The binder, a nanobody, covered a surface of short helices, loops, part of a strand and the C-terminal tail on YcgL domain-containing protein CAL65_18275 from Gammaproteobacteria.

Target sequence: MHCSIYKGRRNEDTYLFIPCKDDFSSVPEAVLKALGEPIHVMDLVLTPERRLARSEAKEVLSGLLHKGCYVQLPPRDEELL

Starting nanobody: QVQLQESGGGLVQAGGSLRLSCAASRSLSDFYSMNWYRQPPGMQRELVATIISKNLIAYADSVKGRFTISRDRARNTVYLQMNSLKPEDTGVYYCNAHDRRSESPSDGEYWGQGTQVTVSS

At the start, the nanobody lay over a mostly nonpolar patch formed by target Pro28, Ala30, Val31, Ala34, Val71 and Leu73. It also held the tail, from target Asp77 to Leu81, while CDR3 reached target Ser62 and Lys67. Numbering is sequential along each chain, not by an antibody scheme. All structures and outcomes here were computed rather than measured.

## Round 1: Tyr32

Relative to the starting design, aspartate in place of Tyr32 weakened the predicted association. This CDR1 tyrosine had rested against target Val31, Val71 and Leu73, and the variant could not be placed reliably. A short, charged side chain probably suited that greasy surface poorly.

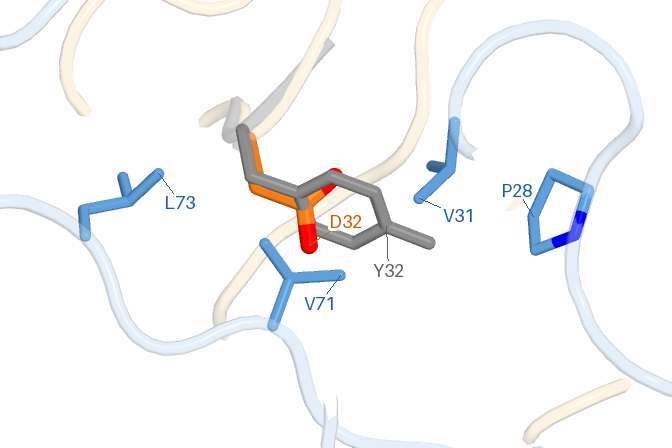
Aspartate (orange) in place of Tyr32 (gray), overlaid on the earlier pose, with target Pro28, Val31, Val71 and Leu73 (blue). The close-ups each come from a single predicted structure, whose polar contacts are dashed; only those that persist from model to model count as bonds in the text.

## Round 2: Tyr32 and Thr50

Serine in place of Tyr32, with glutamine in place of Thr50, reduced predicted affinity. The tyrosine ring was gone, as was the threonine that met target Ala34, and no dependable complex emerged. Either mutation could have been responsible.

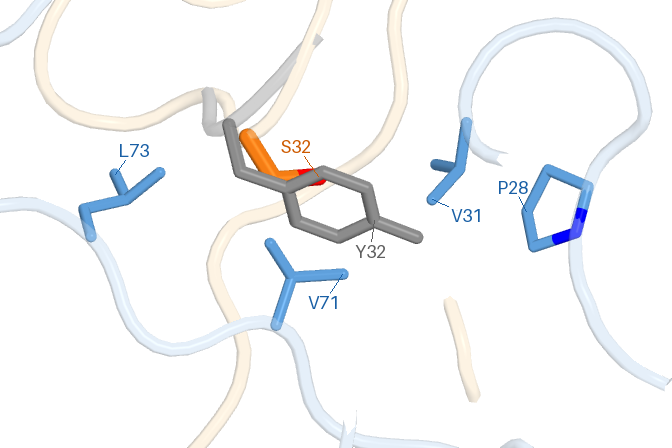
Serine in place of Tyr32, overlaid on the earlier pose, with target Pro28, Val31, Val71 and Leu73.

## Round 3: Arg101

For leucine in place of Arg101, predicted binding moved in neither direction. The CDR3 arginine had hydrogen-bonded to target Lys67 through its backbone, whereas leucine only grazed that residue. The arginine appeared dispensable, but the starting design remained the current lead.

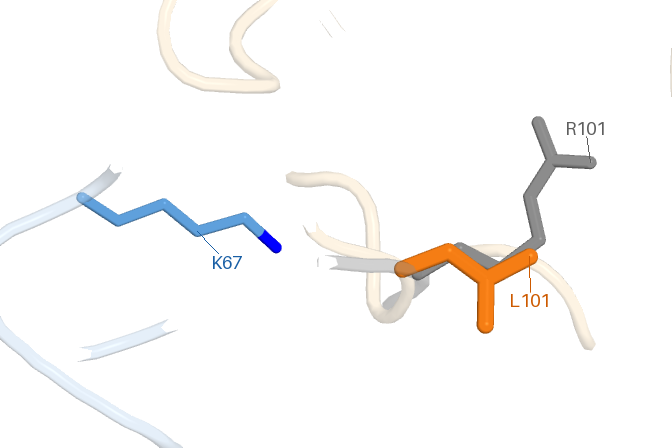
Leucine in place of Arg101, with target Lys67.

## Round 4: Asn35 and Asp107

Leucine in place of Asn35, with tyrosine in place of Asp107, was predicted to weaken binding. The asparagine had sat against target Ala30, and the aspartate had brushed target Lys67. The variant's placement was uncertain, and the two effects could not be separated.

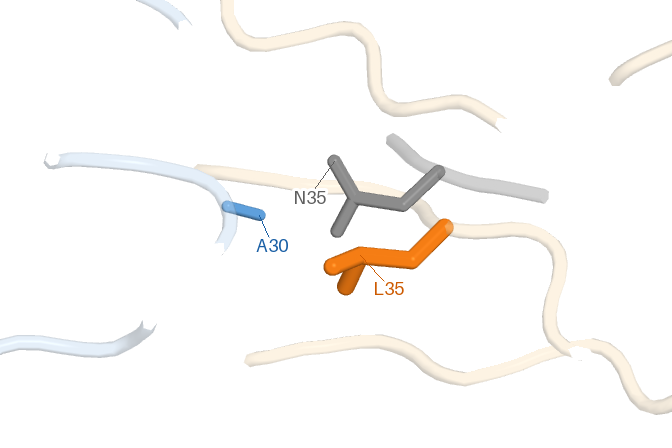
Leucine in place of Asn35, with target Ala30.

## Round 5: Leu56

Methionine in place of Leu56 left an about equally good predicted binder and was not kept. This CDR2 position still met target Thr14 and Ala34, and traded target Asn11 for Glu12 and Leu35. One medium-sized nonpolar side chain seemed to stand in for another.

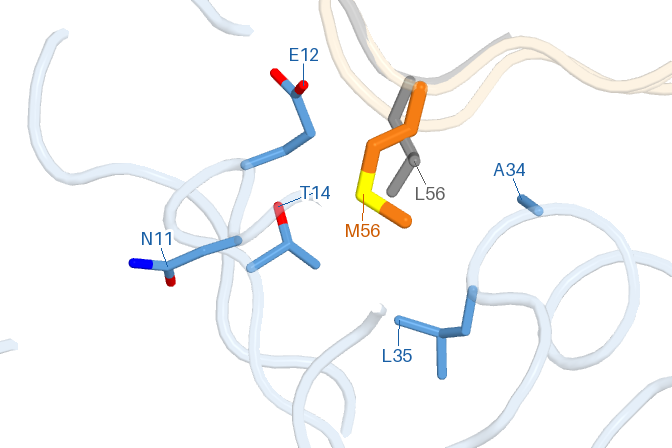
Methionine in place of Leu56, with target Asn11, Glu12, Thr14, Ala34 and Leu35.

## Round 6: Tyr32

With isoleucine in place of Tyr32, modelled affinity decreased, and no trustworthy pose was found. Being nonpolar was apparently not enough: a short, branched side chain may not have spanned target Val31, Val71 and Leu73 as the flat ring did.

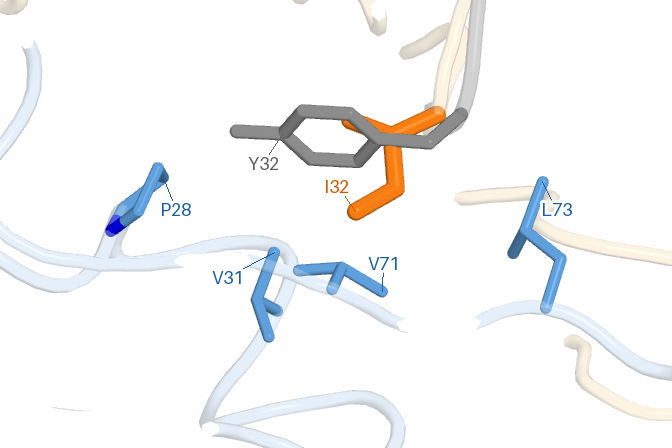
Isoleucine in place of Tyr32, overlaid on the earlier pose, with target Pro28, Val31, Val71 and Leu73.

## Round 7: Thr50 and Ile52

Relative to the current lead, tyrosine in place of Thr50 plus methionine in place of Ile52 weakened the computed association. Both original residues had touched target Ala34, and the isoleucine also met target Val31. Longer side chains may have crowded this helix, although the uncertain structure implicated neither mutation individually.

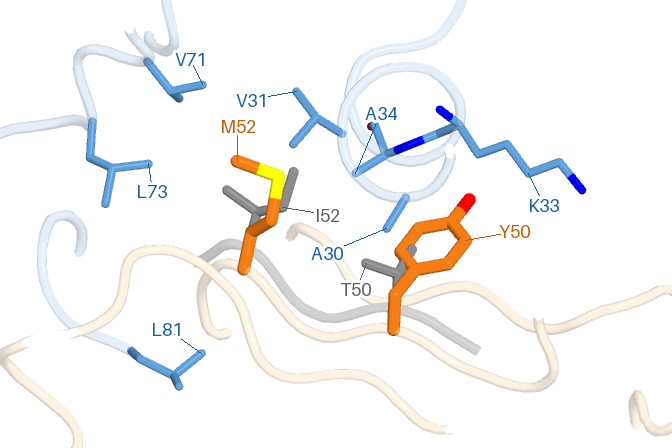
Tyrosine in place of Thr50 and methionine in place of Ile52, with target Ala30, Val31, Lys33 and Ala34.

## Round 8: Asn55

Glutamine in place of Asn55 was roughly neutral for predicted affinity and was set aside. A glancing contact with target Asn11 gave way to an equally faint one with target Glu79, suggesting a peripheral position.

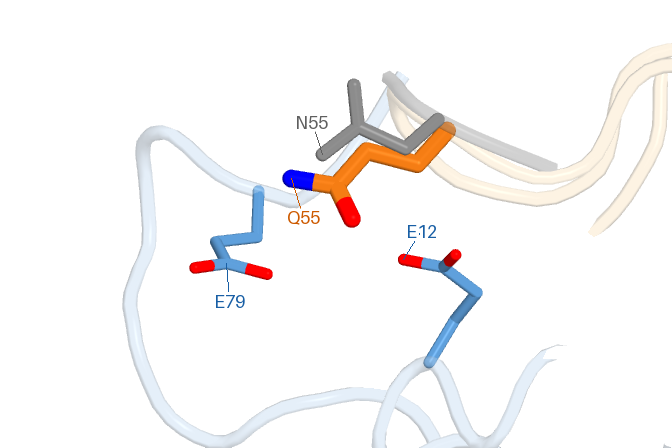
Glutamine in place of Asn55, with target Glu12 and Glu79.

## Round 9: Leu56 and His98

For phenylalanine in place of Leu56 with asparagine in place of His98, the direction of predicted binding was downward. The leucine had lain against target Asn11, Thr14 and Ala34, and the histidine against target Pro28. No clear binding mode remained. A rigid ring added at the first site, or one removed at the second, could have been the cause.

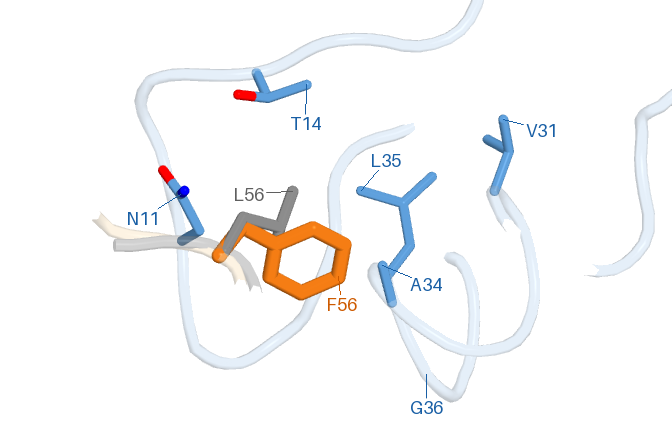
Phenylalanine in place of Leu56, overlaid on the earlier pose, with target Asn11, Thr14, Ala34 and Leu35.

## Round 10: Ser102 and Asp107

Arginine in place of Ser102, with glutamine in place of Asp107, was predicted to leave binding essentially unchanged. The serine's packing and backbone hydrogen bond with target Ser62 gave way to arginine leaning on target Glu59. Glutamine skimmed target Lys67 as aspartate had. This part of CDR3 seemed tolerant, and neither mutation was retained.

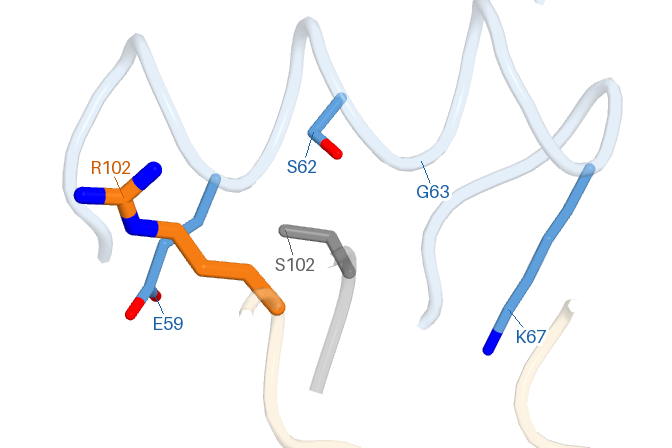
Arginine in place of Ser102, with target Glu59, Ser62, Gly63 and Lys67.

## Round 11: Tyr32

Arginine in place of Tyr32 left a weaker predicted binder, without a reliable pose. Arginine had length, but would have brought charge to a nonpolar patch. Alongside aspartate, serine and isoleucine, it pointed to a need for the aromatic ring.

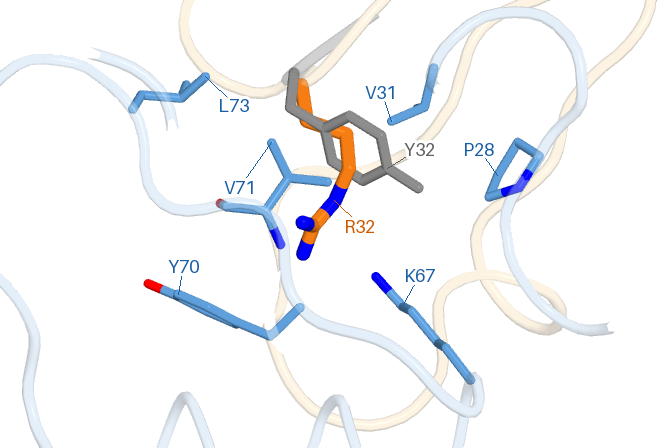
Arginine in place of Tyr32, overlaid on the earlier pose, with target Val31, Lys67, Val71 and Leu73.

## Round 12: Ile52

With tyrosine in place of Ile52, expected affinity decreased. Isoleucine had fitted against target Val31 and Ala34, while the variant's position was unresolved. As in round 7, there may have been little room for a longer side chain.

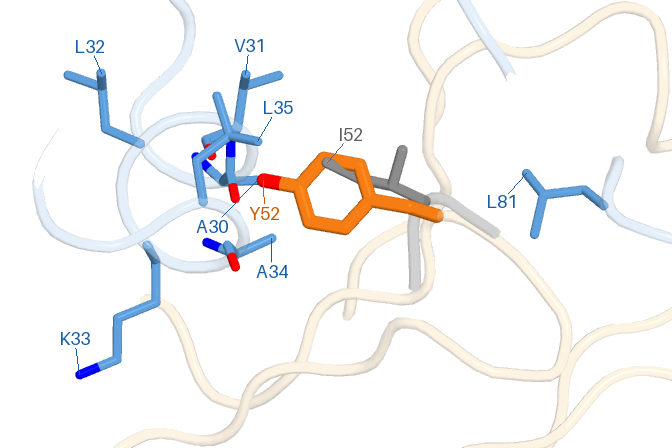
Tyrosine in place of Ile52, overlaid on the earlier pose, with target Val31, Ala34, Leu35 and Leu81.

## Round 13: Ser33 and Ile57

Relative to the current lead, still the starting design, leucine in place of Ser33 plus threonine in place of Ile57 greatly strengthened the predicted association. Serine had scarcely reached target Leu81, whereas leucine settled against target Pro28, Ala30 and Val31. Binder position 57 made no steady contact before or after, so the added nonpolar packing was the likelier cause, although it was not tested alone.

Elsewhere, binder Asp61 gained a salt bridge to target Lys33, and binder Arg71 a hydrogen bond to the backbone of target Glu78. Binder Asn35 and Leu47 lost their packing against target Ala30 and Lys33, respectively. Both mutations were carried forward.

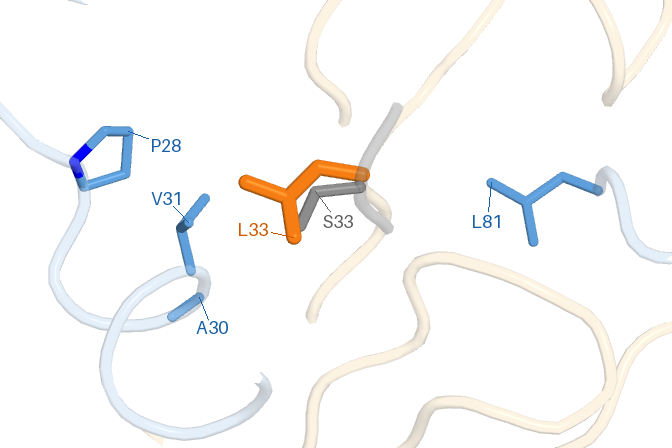
Leucine in place of Ser33, with target Pro28, Ala30, Val31 and Leu81.

## Round 14: Thr50

Lysine in place of Thr50 sharply reduced predicted affinity and was dropped. In the current lead, threonine sat against target Ala30, and the variant could not be placed with confidence. A long, positive side chain probably fitted badly against a helix that also carried target Lys33.

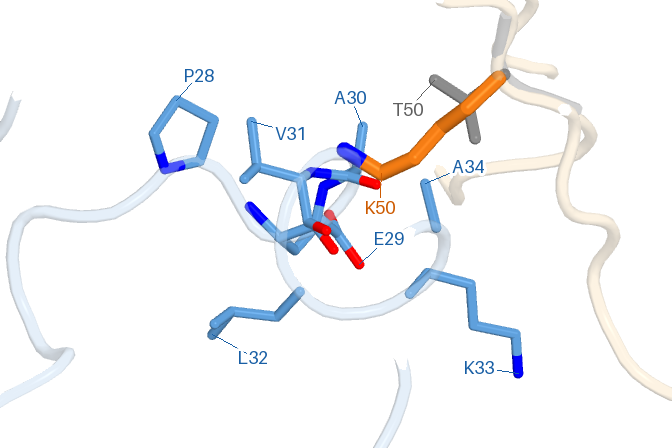
Lysine in place of Thr50, overlaid on the earlier pose, with target Ala30, Val31, Lys33 and Ala34.

## Round 15: Ala58

For tryptophan in place of Ala58, the direction of predicted binding was upward. Both residues contacted target Lys33 and Ala34, but the broad indole presumably covered more of their hydrocarbon surface. The salt bridge from binder Asp61 to target Lys33 disappeared, apparently an affordable loss. The mutation joined the current lead.

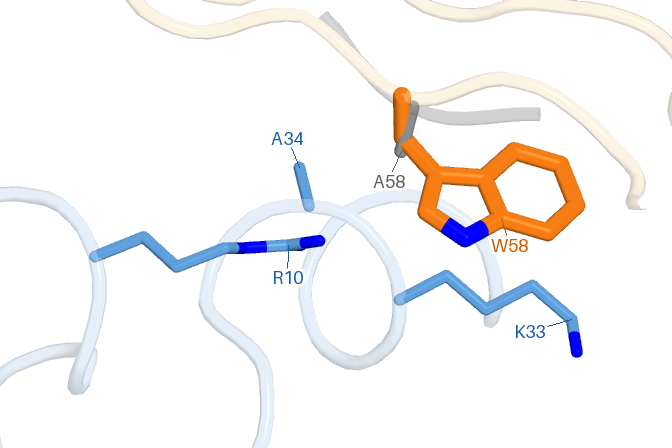
Tryptophan in place of Ala58, with target Arg10, Lys33 and Ala34.

## Round 16: Lys54

Leucine in place of Lys54 was predicted to strengthen binding greatly and was kept. The backbone-to-backbone hydrogen bond with target Glu79 persisted, and leucine now also packed against that residue. Lysine had formed no salt bridge despite the acidic tail, so exchanging its charge for packing may have cost little. Binder Arg73 gained packing against target Asp77, while binder Leu33 and Ile52 lost theirs against target Val31 and Ala34, respectively. These modest shifts did not fully explain the size of the gain.

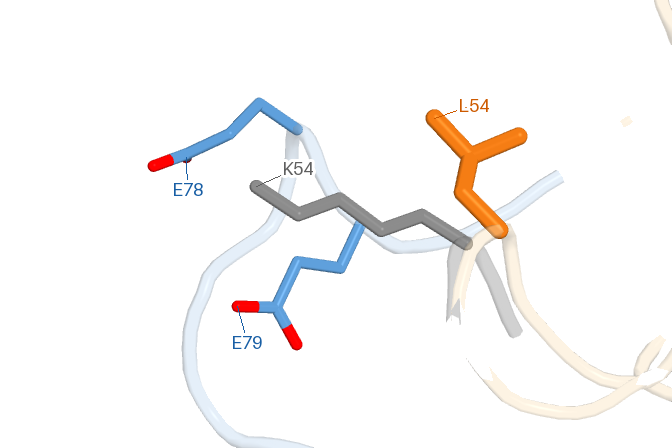
Leucine in place of Lys54, with target Glu78 and Glu79.

## Round 17: Ser53

Arginine in place of Ser53 left a weaker predicted binder and was discarded. Serine had only brushed target Pro74, Glu79 and Leu80. Arginine hydrogen-bonded to target Asn11 and Thr14, formed salt bridges with target Asp13 and Glu79, and pressed against target Leu73, Pro74 and Leu80. However, binder Tyr32 and Arg100 both lost their packing against target Leu73. That loss, or the cost of burying charge, may have outweighed the new contacts.

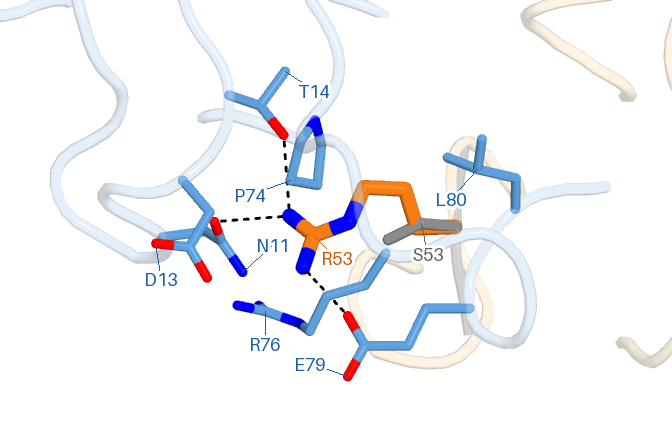
Arginine in place of Ser53, with target Asn11, Asp13, Thr14, Pro74, Glu79 and Leu80.

## The resulting design

The best design came from round 16 and was predicted to bind far better than the start. It carried leucine in place of Ser33, leucine in place of Lys54, threonine in place of Ile57 and tryptophan in place of Ala58.

Final nanobody: QVQLQESGGGLVQAGGSLRLSCAASRSLSDFYLMNWYRQPPGMQRELVATIISLNLTWYADSVKGRFTISRDRARNTVYLQMNSLKPEDTGVYYCNAHDRRSESPSDGEYWGQGTQVTVSS

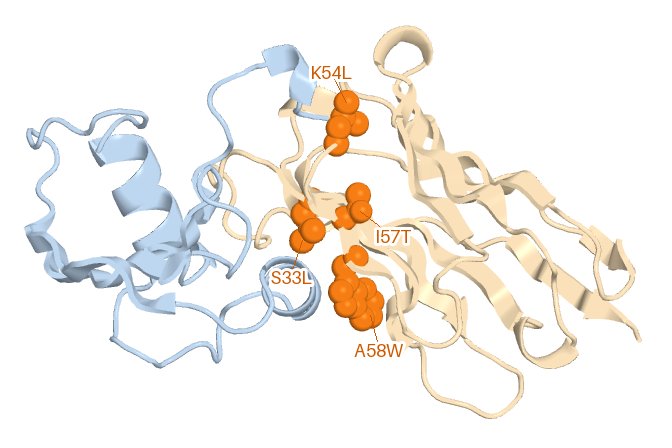
The final complex, with the target pale blue, the binder pale orange and the mutated side chains as orange spheres.

The predictions favored nonpolar cover for the target's helix and neighboring patch: tyrosine at binder position 32, leucine at 33 (tested only alongside threonine at 57), leucine or methionine at 56, and tryptophan at 58. Along the target's tail, they favored leucine over lysine at binder position 54. Binder Arg71 and Arg73 hydrogen-bonded to the tail's backbone, and binder Leu28, Met34 and Ile51 surrounded target Leu81, although none of these was varied.

The predictions also favored keeping compact side chains at binder positions 50 and 52 and a small one at 53, while the mutations tried at 55, 101, 102 and 107 offered no gain. They argued against removing the ring of binder Tyr32, and against pushing long or charged side chains into the middle of the interface, even where these made new salt bridges.